Scientist: The target is a GatB/YqeY domain-containing protein from a Planctomycetota bacterium.

Target sequence: MSVFEEIREDLKDAMRGGDTVARDALRMVLAALKNRRIETGEDLSTEEALRVISQQVKSRQDSLEQYERADREDLAAKERGEIDVLRRYLPEELSDERTREIVQENIAELGIESKRDLGRLMKAVLAEYKGRVSGKLVQQYANEILG

Starting minibinder: SEDEVERLAEEIRDYIDEAAEQIGTEAAREAVAEARRRLDRYLRDGDEDAEELIDELLDDLLDVEFGL

Backbone model:
């Protein structure tokens, strides 16, 4: 079952069960997926669909941070619920230790010797592991290793 | 139960209204009207499996809104 089909079935379940948090999150994700398909003119790959879902999570994390600073717990709670719903479709993040190993492996494979090549390293790691690693953490480990 | 069916009918009606606002084509309006007619017929006659009917209506409406 594709991630599209899974989200579609989960949206129907949310509507039947009156789960407004899941309903709202899944409707927004389906809208985003539709818009992306229109932009590209063809069906999305699984990787592209997961990238869209990851962007939806990130946007909500940014809003959550703002609502928490403003002491708007009513809005923050809704954002947390929607984030939890959407994370179900994404692969789990790799551990900090595994992330460090991946950075180390890519530095060796690409022959990177200095921070001058950090952009090339970041592009390679994030191309393969986007959504499973923190770009901030990858950059932090790269700086420590290349330092 | 009748309360659960009435709640589902209201949820579907709300979804229909939201979808119609976003998709202003005559085809979308006709699909919405047909979904409503099927729901009203079921509530009047009770001659279909409620779970199967609701599933089919939701599929039709999601196809109208998202084309998926």
């Amino acid at each position: 079952m594709s991630v599209f089909e899974e989200i579609r079935e989960d949206l129907k379940d949310a509507m039947r069960g009156g789960d407004t948090v899941a309903r709202d999150a899944l409707r927004m994700v389906l809208a985003a997926l539709k818009n992306r398909r229109i932009e590209t003119g063809e069906d999305l790959s699984t990787e592209e669909a997961l990238r869209v879902i990851s962007q939806q999570v990130k946007s909500r994390q940014d809003s959550l941070e703002q609502y928490e600073r403003a002491d708007r717990e009513d809005l923050a709670a809704k954002e947390r619920g929607e984030i939890d719903v959407l994370r179900r479709y994404l692969p789990e993040e790799l551990s900090d230790e595994r992330t460090r190993e991946i950075v180390q492996e890519n530095i060796a494979e690409l022959g990177i010797e200095s921070k001058r090549d950090l952009g090339r390293l970041m592009k390679a790691v994030l191309a393969e592991y986007k959504g499973r690693v923190s770009g901030k953490l990858v950059q932090q480990y790269a700086n420590e290793i290349l330092g | 139960s009748e309360d659960e069916v009435e709640r589902l009918a209201e949820e579907i009606r709300d979804y229909i209204d939201e979808a119609a606002e976003q998709i202003g084509t005559e085809a979308a309006r006709e699909a919405v009207a047909e979904a409503r007619r099927r729901l009203d017929r079921y509530l009047r006659d009770g001659d279909e499996d409620a779970e199967e009917l609701i599933d089919e209506l939701l599929d039709d409406l999601l196809d109208v809104e998202f084309g998926l």

Colleague: All structures and binding effects here are computed predictions, not experimental measurements.

Scientist: The first round is Tyr15Trp, in the binder's first helix, where the tyrosine rests against the target's Met15 and Arg27. What happens?

Colleague: A large predicted gain makes it the current lead. Tryptophan keeps both partners, and its broader ring probably covers the methionine and the arginine's stalk better. Elsewhere, binder Asp55 gains a salt bridge to target Arg16.

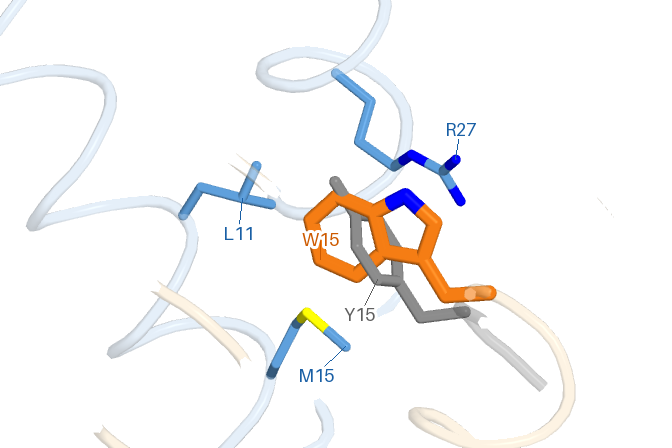
Binder Tyr15Trp beside target Leu11, Met15 and Arg27, with the old side chain gray, the new one orange and target residues blue. Here and below, any dashes link polar atoms that lie close in one sampled model; the text follows the consensus of the predictions, so the two can differ.

Scientist: In the same helix, Glu11 forms a salt bridge with target Arg23. What about Glu11Tyr?

Colleague: It ranks worse than the current lead. Tyrosine lies against the target's Met15 and Arg23, but that packing apparently cannot replace the charge attraction.

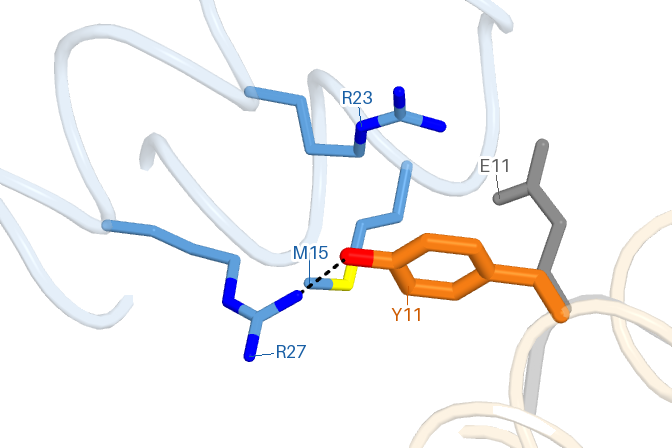
Binder Glu11Tyr with target Met15, Arg23 and Arg27.

Scientist: And Asp55Glu, in the third helix? The aspartate pairs with the target's Lys12 and Arg16.

Colleague: Predicted binding is about the same, so aspartate stays. Glutamate keeps those bridges and leans on Lys12, but also approaches the target's negative Glu9, which may cancel any benefit.

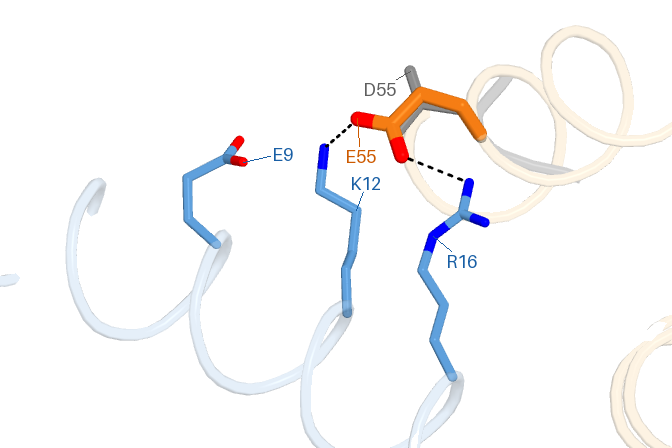
Binder Asp55Glu with target Glu9, Lys12 and Arg16.

Scientist: How does Glu11Val do, in place of the glutamate paired with target Arg23?

Colleague: It is expected to be a weaker binder. Valine touches target Met15 but cannot form the salt bridge, and binder Arg7 loses a hydrogen bond to that methionine's backbone. As with tyrosine, the missing charge is a likely cause.

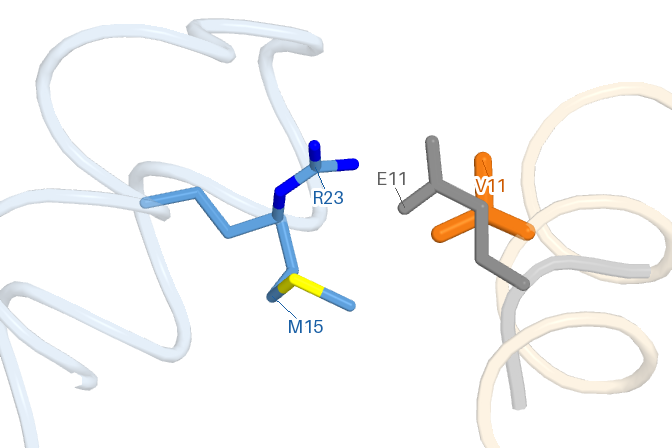
Binder Glu11Val with target Met15 and Arg23.

Scientist: Leu68, at the binder's tail, only grazes target Arg37. What does Leu68His do?

Colleague: The ranking is essentially unchanged, and leucine stays. A backbone hydrogen bond to Arg37 appears, but on a probably flexible tail it may be worth little.

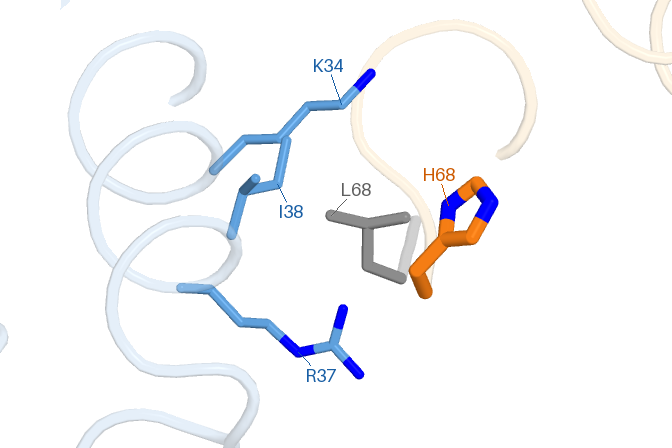
Binder Leu68His with target Lys34, Arg37 and Ile38.

Scientist: Next come Trp15Arg and Leu62Phe together. Trp15 covers the target's Met15 and Arg27, while Leu62, in the third helix, meets its Arg8 and Lys12.

Colleague: The pair is predicted to weaken binding. The new arginine loses Met15 and puts positive charge beside Arg27. Phenylalanine gives up Arg8 and sits against target Leu11, Lys12 and Met15. Repulsion is plausible, though either substitution could be responsible.

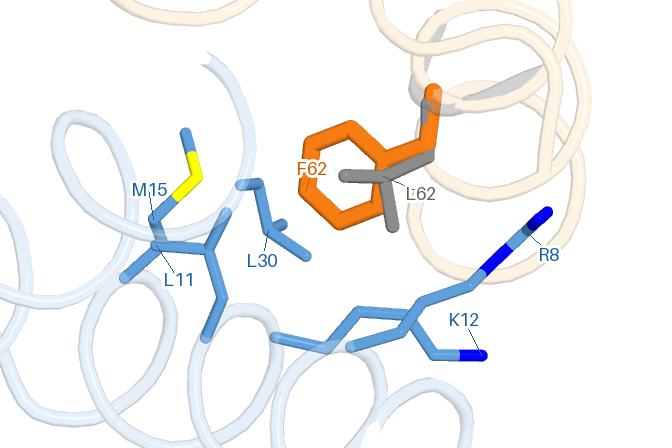
Binder Leu62Phe with target Arg8, Leu11, Lys12, Met15 and Leu30.

Scientist: What about Leu8Ile? This first-helix leucine touches the target's Met15 and Arg16.

Colleague: It ranks about level with the current lead and is not adopted. Isoleucine retains only Arg16, suggesting that the Met15 contact matters little from this position.

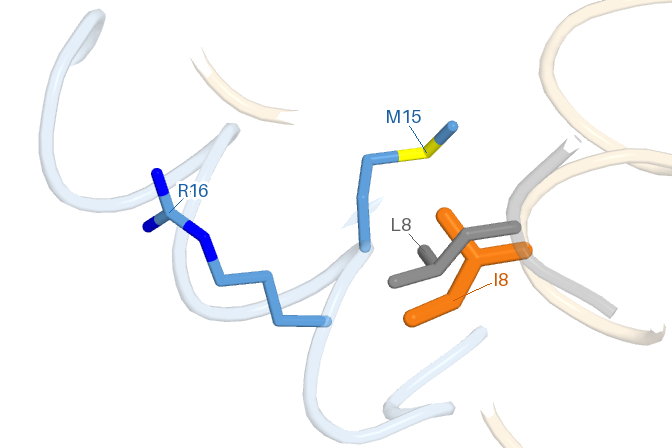
Binder Leu8Ile with target Met15 and Arg16.

Scientist: Now Arg7Leu, Glu18Asp, Leu58Lys and Leu68Met. Arg7 hydrogen-bonds to the target backbone at Met15 and Arg16, and Glu18 pairs with target Arg27. Leu58 nestles against target Lys12 and Met15, and Leu68 brushes Arg37.

Colleague: That ranks far worse, and the binder cannot be placed reliably, so its contacts are unknown. Leucine cannot make the arginine's side-chain hydrogen bonds, aspartate has less reach, and lysine brings positive charge to a site beside Lys12. Any of these might contribute.

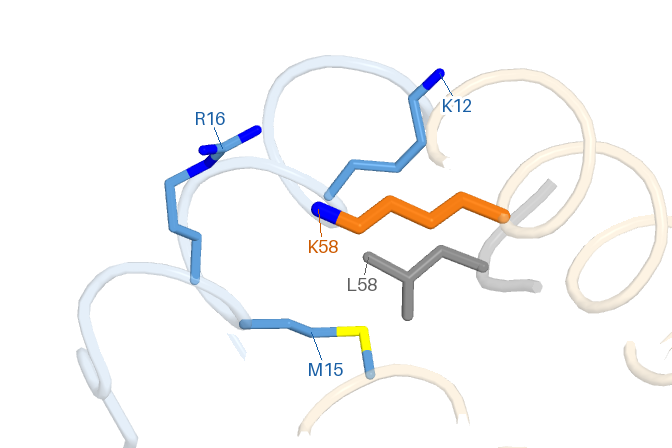
Binder Leu58Lys with target Lys12, Met15 and Arg16.

Scientist: Take Glu4Tyr, Asp59Gln, Phe66Met and Leu68Gly. Glu4 has no lasting target contact, and Asp59 bridges the target's Arg8 and Lys12. Phe66 sits against its Leu30 and Ala31, and Leu68 skims its Arg37.

Colleague: The predicted loss is large, with no dependable binding arrangement. Neutralizing Asp59 and removing the ring from a nonpolar patch could both hurt, but their effects cannot be separated from the rest.

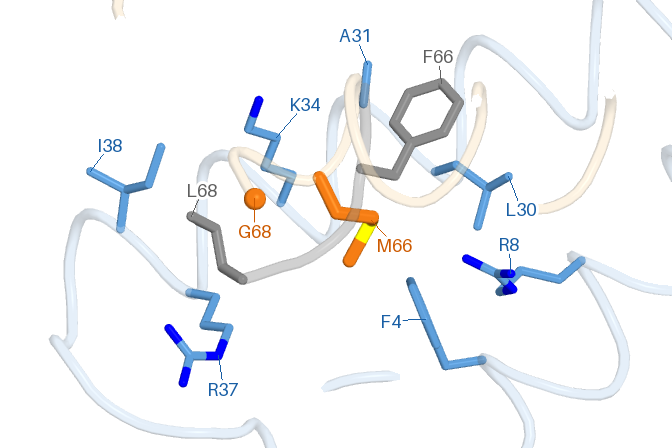
Binder Phe66Met and Leu68Gly, laid onto the earlier design's pose, near target Leu30, Ala31, Lys34 and Arg37.

Scientist: What of Arg7Lys, Leu8Val, Asp63Thr and Phe66Leu? Arg7 and Leu8 both contact the target's Met15 and Arg16, Asp63 pairs with its Arg8, and Phe66 covers its Leu30 and Ala31.

Colleague: This variant is predicted to bind far more weakly, and its position on the target is uncertain. Threonine removes a negative charge and the other side chains shrink, so small losses may accumulate. No single substitution can be blamed.

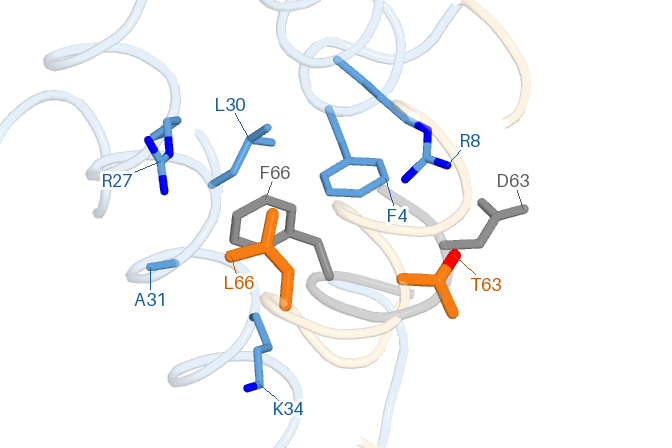
Binder Phe66Leu and Asp63Thr near target Arg8, Arg27, Leu30 and Ala31.

Scientist: Glu65, late in the third helix, has a salt bridge to target Arg27 and a backbone hydrogen bond to target Lys34. How does Glu65Lys fare?

Colleague: It ranks far worse. The backbone bond survives, but the bridge disappears. Reversing the charge probably turns attraction to this positive surface into repulsion.

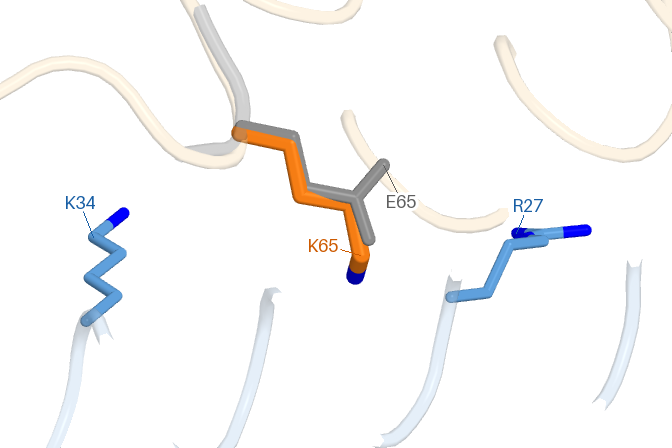
Binder Glu65Lys with target Arg27 and Lys34.

Scientist: And Glu65Asp, at that same position facing target Arg27 and Lys34?

Colleague: A predicted loss, though smaller than with lysine. Again the backbone bond remains and the bridge goes. Aspartate is one carbon shorter, so reach seems to matter here as well as charge.

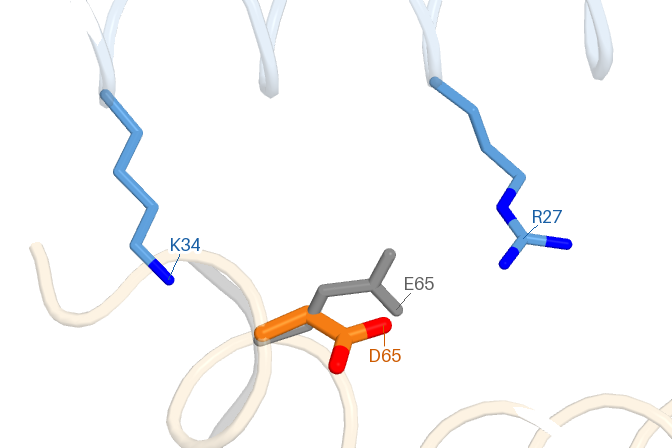
Binder Glu65Asp with target Arg27 and Lys34.

Scientist: Consider Glu4Lys, Glu11Gln, Leu58Ile and Leu68Asn. On the target, Glu4 holds nothing steadily, Glu11 pairs with Arg23, Leu58 touches Lys12 and Met15, and Leu68 just reaches Arg37.

Colleague: Together they are expected to make a weaker binder. The binder shifts, with Lys4 meeting target Arg16, Gln11 touching Met15, and Asn68 hydrogen-bonding to Asn35. Ile58 keeps only Lys12. The Arg23 bridge, binder Arg7's hydrogen bonds and binder Asp55's bridge to Arg16 all vanish, probably outweighing the additions.

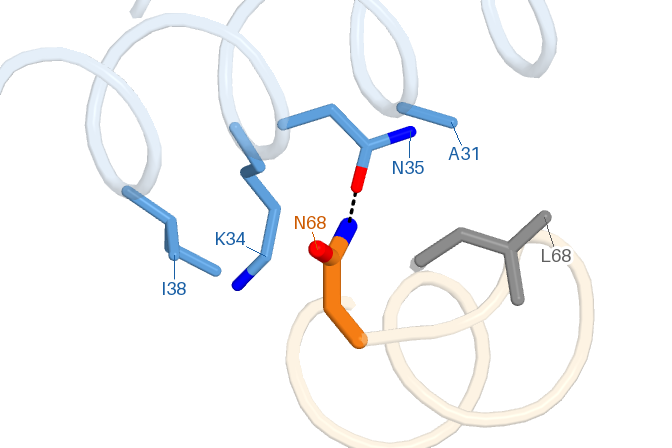
Binder Leu68Asn near target Ala31, Lys34, Asn35 and Ile38, with the old binder laid onto the new pose.

Scientist: Next are Leu8Ile, Glu11Asp, Arg29Lys and Leu62Ile. Leu8 touches target Met15 and Arg16, and Glu11 bridges to target Arg23. Arg29, in the second helix, has no steady target partner, while Leu62 meets the target's Arg8 and Lys12.

Colleague: The combination is predicted to bind more tightly and becomes the current lead. Ile62 adds target Leu11 to its contacts, which may improve nonpolar packing. Ile8 keeps only Arg16, and Lys29 stays clear. Asp11 loses the bridge but, unlike the earlier replacements there, keeps a negative charge near Arg23. Leu8Ile alone made little difference, and the others are not isolated.

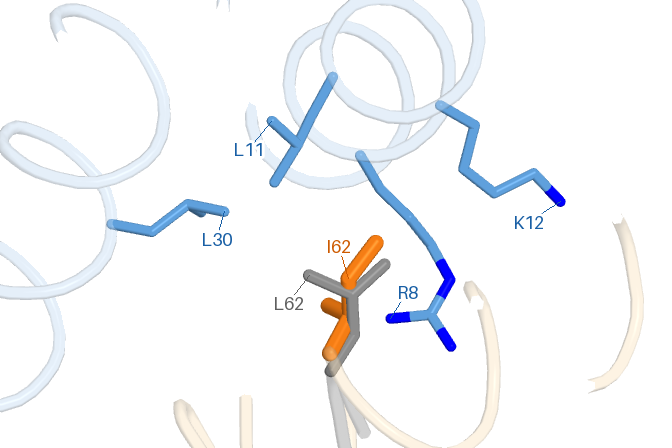
Binder Leu62Ile with target Arg8, Leu11, Lys12 and Leu30.

Scientist: What about Gly24Glu with Phe66Leu? Gly24 is in a loop without stable target contact, and Phe66 now lies against the target's Arg27, Leu30 and Ala31.

Colleague: This ranks better, and both substitutions enter the current lead. Leu66 meets target Leu30 and Leu33, with a backbone hydrogen bond to Arg37. Binder Ile62 and Glu65 also reach Leu30, although Glu65 loses its bond to Lys34. The smaller side chain may let the helix settle closer. Glu24 makes no steady contact, but its charge could help too.

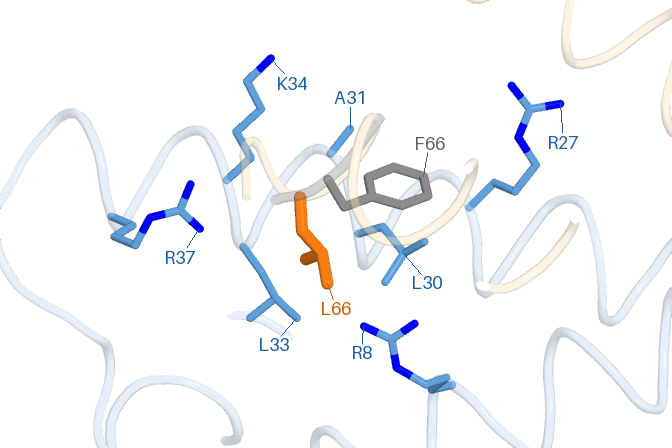
Binder Phe66Leu with target Arg27, Leu30, Ala31, Leu33 and Arg37.

Scientist: Then Ile23Val in the loop, with Glu52Arg, Leu53Ala and Leu66Phe in the third helix. Only Leu66 steadily engages the target, at Leu30, Leu33 and Arg37.

Colleague: A large predicted loss, so the current lead stands. Phenylalanine keeps Leu30 and the Arg37 bond but trades Leu33 for Arg27 and Ala31, and binder Ile62 and Glu65 lose Leu30. The other positions still make no steady contact, yet trimming nonpolar side chains could loosen the binder's fold, and Arg52 adds positive charge. The ring alone need not explain the drop.

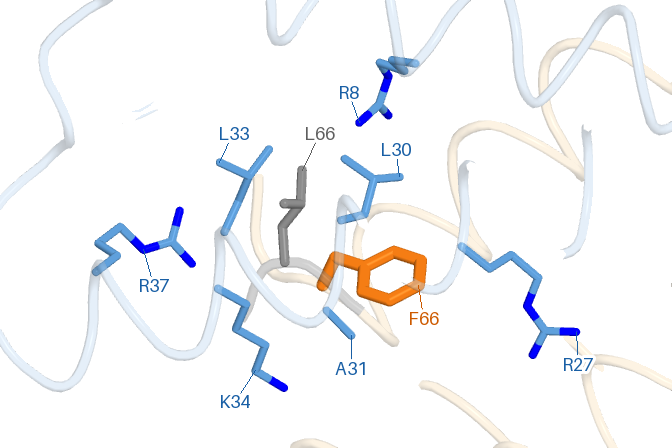
Binder Leu66Phe with target Arg27, Leu30, Ala31, Leu33 and Arg37.

Scientist: Which design is best overall?

Colleague: The one carrying Leu8Ile, Glu11Asp, Tyr15Trp, Gly24Glu, Arg29Lys, Leu62Ile and Phe66Leu. It ranks far better than the start, and its interface is predicted with confidence.

Final sequence: SEDEVERIAEDIRDWIDEAAEQIETEAAKEAVAEARRRLDRYLRDGDEDAEELIDELLDDLIDVELGL

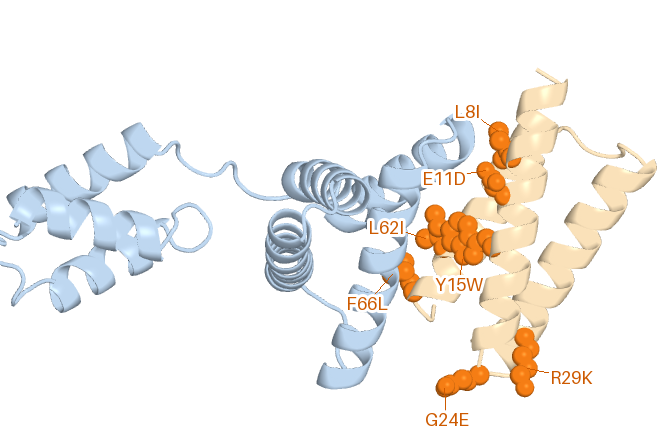
The final complex, with the target pale blue, the binder pale orange and side chains that differ from the start as orange spheres.

Scientist: So what does this target want from a binder?

Colleague: The predictions favor nonpolar packing surrounded by negative charge, delivered by the binder's first and third helices. Tryptophan at binder position 15 covers target Leu11, Met15 and Arg27, and gives the clearest individual gain. Leu58, Ile62 and Leu66 supply aliphatic side chains along the target's Leu11, Lys12, Met15, Leu30 and Leu33, though support for them comes from combined substitutions.

Around these, binder Asp55, Asp59 and Asp63 pair with the target's Arg8, Lys12 and Arg16, while Glu18 and Glu65 pair with its Arg27. Position 65 favors glutamate's full length, whereas 55 accepts either acid and 11 seems to prefer staying acidic. Binder Arg7 holds the target backbone, and position 8 takes leucine or isoleucine.

The predictions argue against placing positive charge near target Arg27, shortening Glu65, or trading the acid at position 11 for extra packing.